Designing a minibinder against a bacterial peroxiredoxin

The target is a bacterial peroxiredoxin: MDSRNRTETKTLKVGDVAPDFQLGTEAKENWRLSDFRGKKNVVLAFVPFAFSGVCSAQLPAYESELDRFKDYDTEVVSISMDSPYALEAWQKAMHTTFHHLSDFYPQGKVVDLYGVRHPAGMAERALFVLDKEGTIRYIEVQHAPGEMPDNEDLFEALRKL

The starting minibinder is: HRSEEKRERLEYFLEFLAFVIDQIKGLAEYAKKNPTKEAREIFREVVRYNLRQIKKKYKKLIQ

Co-folded model of the target and the binder:
């Protein structure tokens, strides 16, 4: 991990219980974090916005690794402040099959809850790894939104659960 | 006048614009490859929304 990246946010640190939330998916279905408690690990991938170059490279890489997430009994989702309609089109463009959650209304409520709002107003590029009890086990916030996380650091964090 | 504070607000506004441009470029490439009514409608919606946010942020910048 780049040493300039943060391992905590303004509101959260490793060891905290992840705040619960409910957001709509790209398919306009309800998705609630606490539904996974006792069942699966969860990776939350906050990203600045749909259709951007770095986001459009990051998320298809997760799609290519879905079997690895499944091997760790892990649900992966992205979170951004885009509308569900934009996210639906983006999912089609990326050919992803995992959910892209819309923090659109009220805009950035979950982004603020997790302490990952960039000073410019959009979500930072941030990864949270939650164990099956909903405890935060890994935080990686990129020092710049144009910087891509190394997927192997994420899978190492999952291995250590 | 706190010139350091004003410069910081301008830098964040410009950074927001850079993010919007990157998003619109990616969306335009998608719409070019998928010339459907749906893609054009989404492009228009995203552009309209971003213009509204730019106007709002600009008004706060010049206050």
């Amino acid at each position: 991990m780049d040493s300039r990246n943060r391992t905590e946010t303004k509101t959260l640190k490793v060891g905290d219980v992840a705040p619960d939330f409910q957001l709509g998916t790209e398919a306009k279905e309800n998705w609630r974090l606490s539904d996974f408690r006792g069942k699966k690990n969860v990776v939350l991938a906050f990203v600045p916005f749909a259709f951007s170059g770095v986001c459009s490279a990051q998320l298809p890489a997760y799609e290519s690794e879905l079997d690895r997430f499944k091997d760790y009994d892990t649900e992966v989702v992205s979170i951004s402040m885009d509308s569900p309609y934009a996210l639906e089109a983006w999912q089609k463009a990326m050919h992803t099959t995992f959910h892209h959650l819309s923090d659109f209304y009220p805009q950035g409520k979950v982004v603020d809850l997790y302490g990952v709002r960039h000073p410019a107003g959009m979500a930072e590029r941030a990864l949270f790894v939650l164990d099956k009890e909903g405890t935060i086990r890994y935080i990686e916030v990129q020092h710049a939104p144009g910087e891509m996380p190394d997927n192997e650091d994420l899978f190492e964090a999952l291995r250590k659960l | 006048h706190r010139s350091e504070e004003k410069r910081e607000r301008l830098e964040y506004f410009l950074e927001f614009l850079a993010f919007v441009i990157d998003q619109i470029k990616g969306l335009a490439e998608y719409a070019k490859k998928n010339p459907t009514k749906e893609a054009r409608e989404i492009f228009r919606e995203v552009v309209r929304y971003n213009l509204r946010q730019i106007k709002k942020k600009y008004k706060k910048l010049i206050q």

All structures and binding outcomes described here are predicted by computation, and none has been measured.

What does D22E do, given that D22, in the binder's first helix, rests against the target's S52 and hydrogen-bonds to its G53 backbone? The swap is computed to be unfavorable, so the starting design remains the incumbent, the best so far. No reliable binding mode emerges. Glutamate keeps the charge but reaches farther, which may fit poorly in this particular sequence.

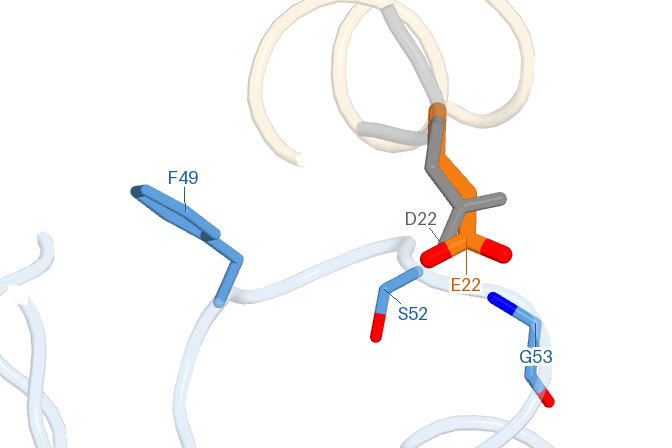
D22E beside target F49, S52 and G53, with the old side chain gray, the new one orange and target residues blue. In every panel, a dashed line is a polar contact in that particular model; the description keeps to bonds found in a majority of the models.

How about F19Y/G26K? In the first helix, F19 lies against target F49, M122 and P145, while G26 grazes target F51. This design underperforms badly in silico and cannot be placed with confidence. A hydroxyl may be unwelcome in that nonpolar patch, or lysine may crowd F51, but the pair cannot tell us which.

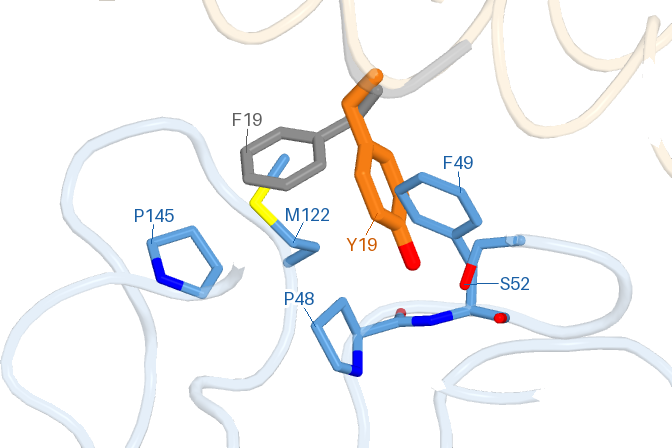
F19Y laid onto the earlier design's pose, among target P48, F49, S52, M122 and P145.

What follows from F16N/K57G, where binder F16 touches target M122 and K57, in the second helix, skims target A120 and G121? The pair is computed to be strongly unfavorable, with no dependable pose. Asparagine gives up a large nonpolar surface and glycine tends to loosen helices, so either could be responsible.

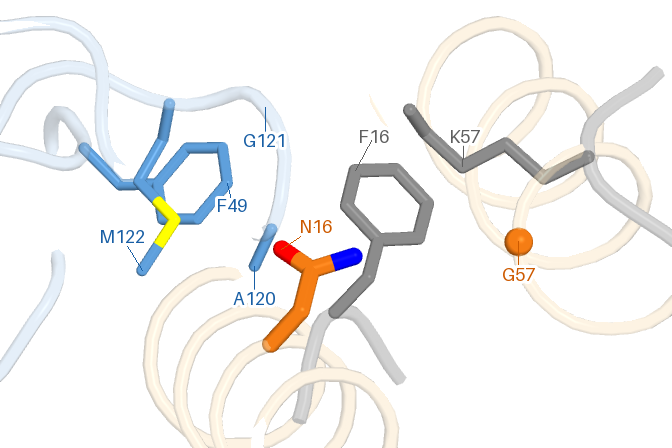
F16N/K57G with target F49, A120, G121 and M122.

Binder D22 meets target S52 and G53, while Y49, in the second helix, leans on target F104 and hydrogen-bonds to target Q107. How does D22N/Y49W fare? It underperforms the incumbent by a wide margin in silico, and its placement is uncertain. The lost charge, the lost hydroxyl and the bulkier ring are all possible causes.

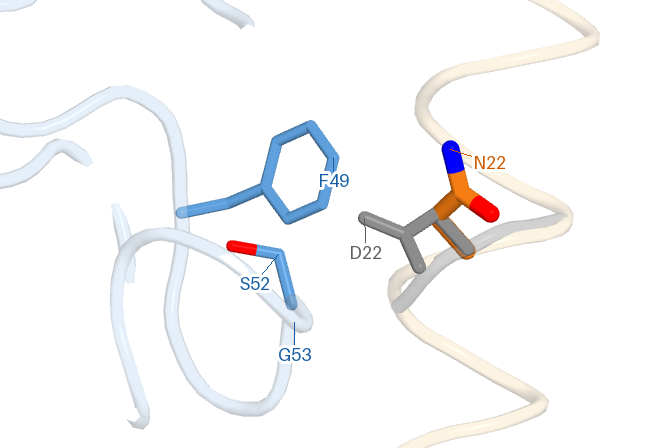
D22N laid onto the earlier design's pose, near target F49, S52 and G53.

What of F16Y/D22E, which alters the binder's contacts with target M122 and with target S52 and G53? This design outperforms the start in silico and becomes the incumbent. Y16 now lies against target F49, and E22 keeps the contacts that aspartate made. Binder Y12, F19 and V20 gain contacts with target H118, S52 and F49 respectively, although binder E15 loses its hydrogen bond to H118. Since D22E alone is unfavorable, F16Y makes the difference here, perhaps by seating the helix in a way that accommodates glutamate.

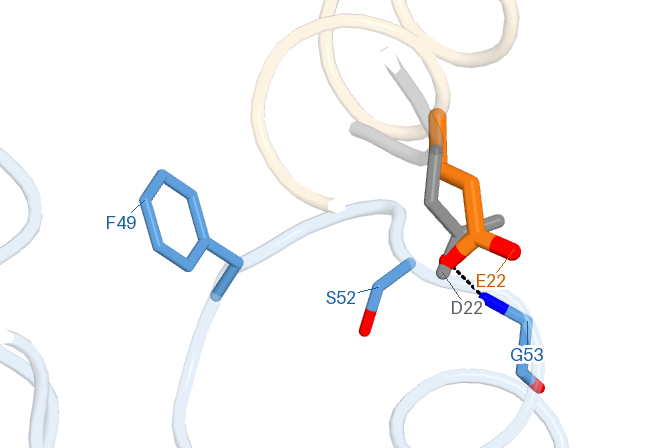
D22E with target F49, S52 and G53.

Binder F43, in the second helix, has no lasting contact with the target. What does F43A do? It is computed to be unfavorable and is dropped. Alanine makes no steady contact either, so the ring may matter for holding the binder's own helices together.

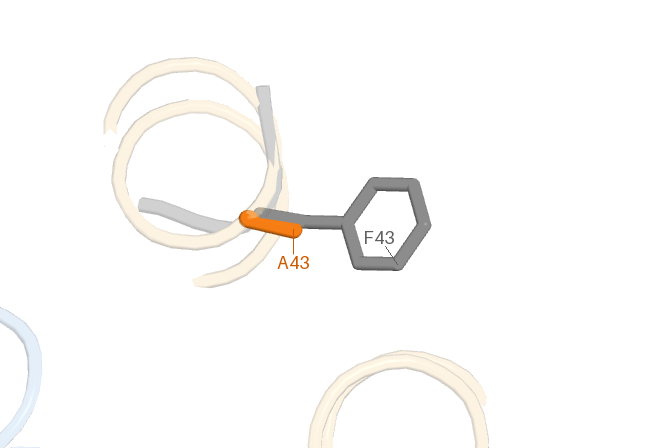
F43A, with no target residue close enough to draw.

And E45N, at another second-helix position without a steady partner on the target? It outperforms the incumbent in silico and is carried forward. N45 also stays off the target, and binder I42 loses touch with target A89. The contacts do not explain this gain.

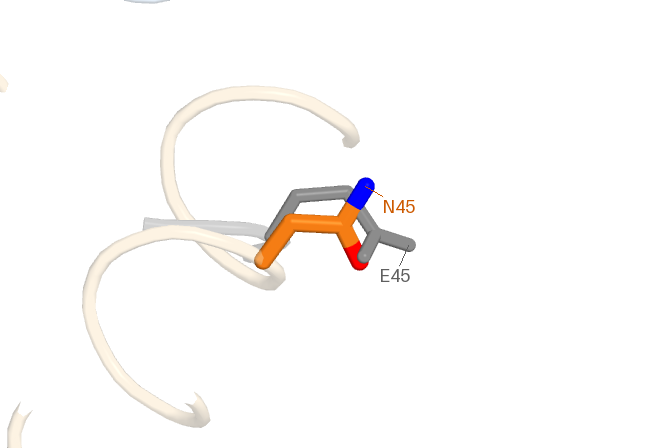
E45N, with no target residue near enough to show.

Late in the first helix, Y30 sits against target F51 and A89. What happens when Y30F removes its hydroxyl? The swap is computed to be favorable and joins the incumbent. F30 keeps those neighbors and also reaches target K92 and A93. A plain ring probably suits this surface of phenylalanine, alanines and the hydrocarbon stem of lysine.

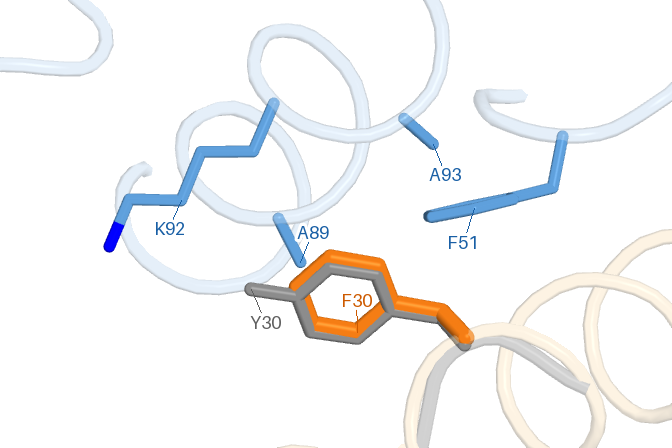
Y30F against target F51, A89, K92 and A93.

What should we expect from E15D/F30L, with binder E15 now touching target P145 and F30 occupying the patch just described? The result is computed to be strongly unfavorable, and no trustworthy pose is found. Leucine may cover the patch less well than a ring, or aspartate may be too short, but neither swap is tested alone.

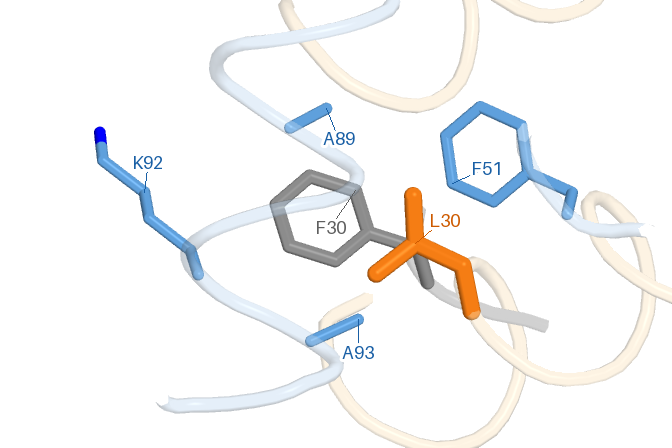
F30L with target F51, A89, K92 and A93.

Binder E22 meets target S52 and G53. Its neighbor Q23 nestles against target F49 and F51 and hydrogen-bonds to the target's A50 backbone and D82. Where does E22S/Q23F lead? In silico it greatly underperforms, leaving no clear binding mode. Phenylalanine cannot supply glutamine's hydrogen bonds and serine may not reach G53, so the pair plausibly dismantles a polar anchor.

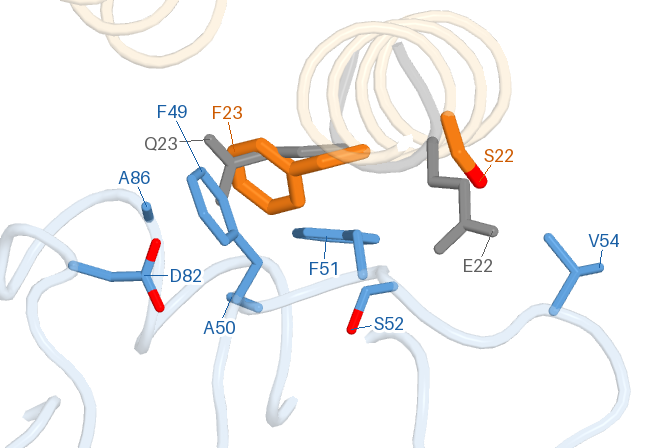
E22S/Q23F laid onto the earlier design's pose, with target residues including F49, A50, F51, S52 and D82.

In the second helix, I42 contacts target Y85 and V46 brushes target A86. What comes of I42T/V46T? The pair is computed to be favorable and gives a new incumbent. The threonines keep those same contacts, and binder E15 picks up target M122. Branched but more polar side chains may suit a partly exposed edge, though neither swap can be credited separately.

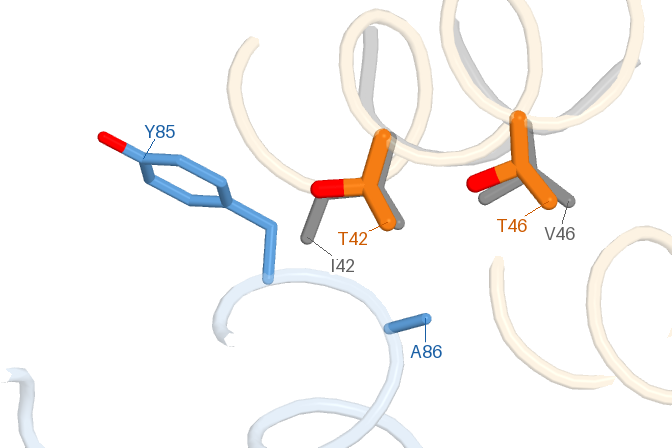
I42T/V46T beside target Y85 and A86.

How does R7A/F19L compare, when R7 in the first helix has no regular target partner and F19 now touches target P48, F49, S52, M122 and P145? It is computed to be about neutral, and the incumbent stays. L19 retains only F49 and M122, and binder E15 loses M122. Covering the heart of this nonpolar patch may be enough.

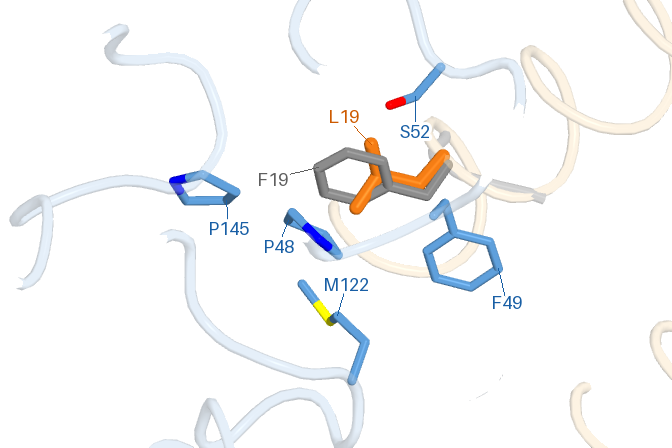
F19L among target P48, F49, S52, M122 and P145.

Binder K57 now hydrogen-bonds to the backbone of target A120. What does K57R bring? The design runs level with the incumbent in silico and is not kept. Arginine makes the same bond, suggesting that either long, positive donor serves.

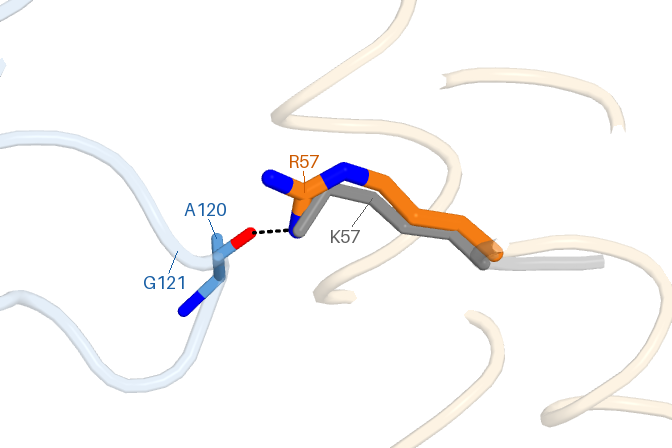
K57R near target A120 and G121.

What about F19L alone, replacing the ring that spans target P48, F49, S52, M122 and P145? Its computed effect is negligible, so F19 stays. Leucine again touches just F49 and M122, which suggests that the ring's other contacts add little.

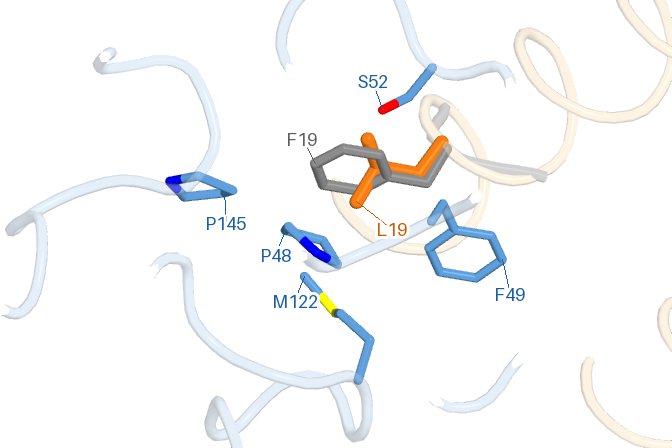
F19L with target P48, F49, S52, M122 and P145.

What does K25Q/K57R do, combining a first-helix position free of steady target contact with the one bonded to target A120? It roughly matches the incumbent in silico, and neither swap is adopted. Q25 finds no partner, R57 keeps the backbone bond, and binder E15 loses target M122, apparently at little cost.

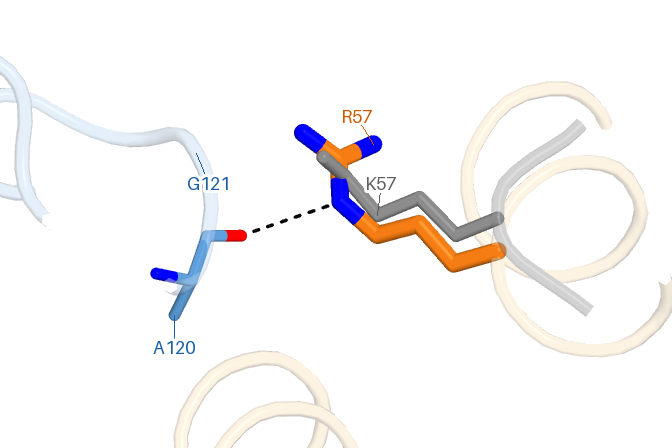
K57R beside target A120 and G121.

Binder E29, in the first helix, makes no persistent contact with the target. How does E29D turn out? It is computed to be essentially neutral, and E29 remains. Aspartate likewise stays clear of the target, so the length of this acid probably matters little.

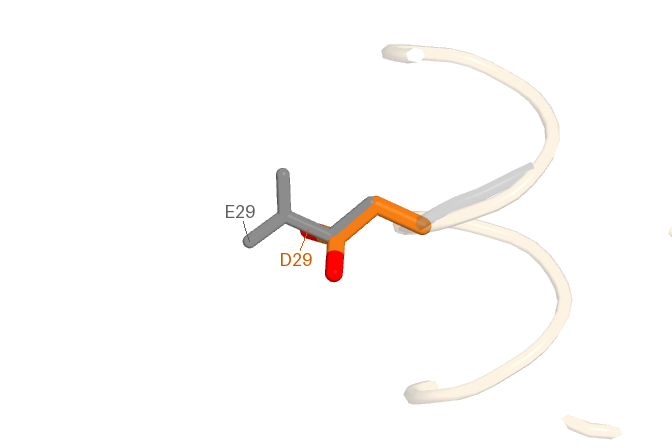
E29D, with no target residue within drawing distance.

Binder G26 only just meets target F51. What happens with G26S? The swap is computed to be highly unfavorable, and the binder no longer has a well-defined position. Even a small side chain may obstruct the helix's close approach to F51, which would also fit the result for F19Y/G26K.

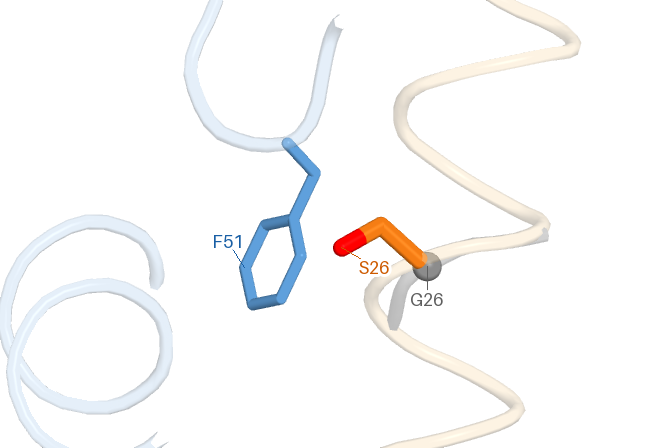
G26S laid onto the earlier design's pose, next to target F51.

What is the effect of H1S/F19L, with H1 in the binder's terminal loop, lacking steady contact, and F19 on the patch around target F49? The design performs about the same in silico, and the incumbent stands. S1 gains no partner, while L19 keeps target F49 and M122, again suggesting that leucine suffices there.

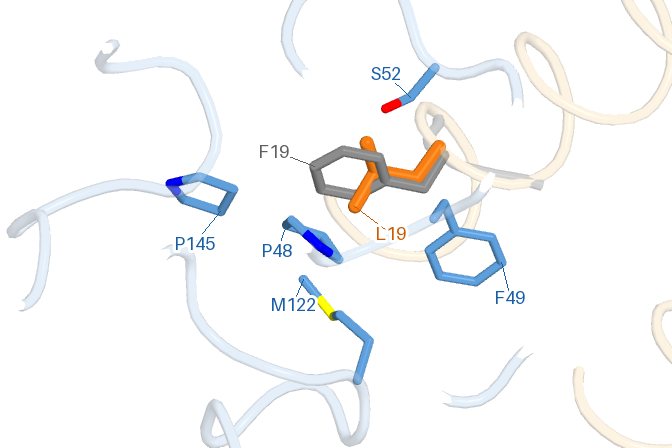
F19L against target P48, F49, S52, M122 and P145.

The best design overall carries F16Y/D22E/Y30F/I42T/E45N/V46T. It far outperforms the start in silico, and its interface is predicted with confidence.

Its sequence is: HRSEEKRERLEYFLEYLAFVIEQIKGLAEFAKKNPTKEARETFRNTVRYNLRQIKKKYKKLIQ

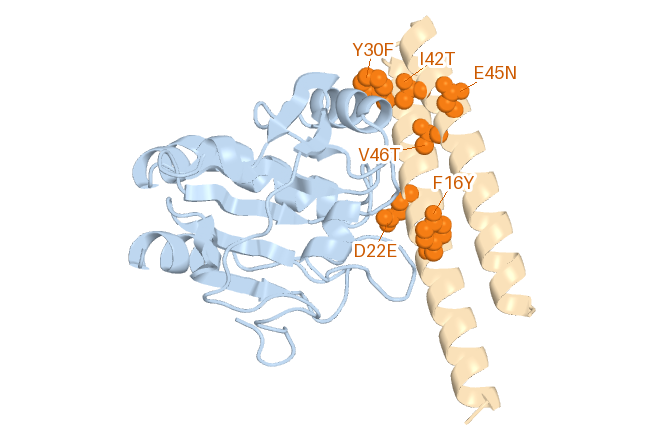
The whole final complex, with the target pale blue, the binder pale orange and side chains that differ from the start as orange spheres.

So what does this target want from a binder? The predictions favor a first helix that covers target F49 and F51 with largely nonpolar side chains. Binder Y16, F19 and V20 gather around F49, with leucine an acceptable substitute at position 19. Binder L27 and F30 cover F51, and phenylalanine is preferred to tyrosine at position 30. Between these groups, binder Q23 hydrogen-bonds to target A50 and D82, and an acid at position 22 bonds to the target's G53 backbone, with glutamate favored only alongside Y16. Binder Y12 and E15 extend the interface toward target P119 and M122.

On the second helix, the predictions favor keeping Y49 against target F104 and Q107, lysine or arginine at position 57 for the target's A120 backbone, and the threonine pair at 42 and 46 near target Y85 and A86. Away from the interface, they favor binder F43 and N45. They argue against giving position 26 a side chain or cutting position 43 down to alanine. They also disfavor designs that strip the ring from 16 or 30, or replace the hydrogen-bonding pair at 22 and 23, although that evidence comes from combined swaps.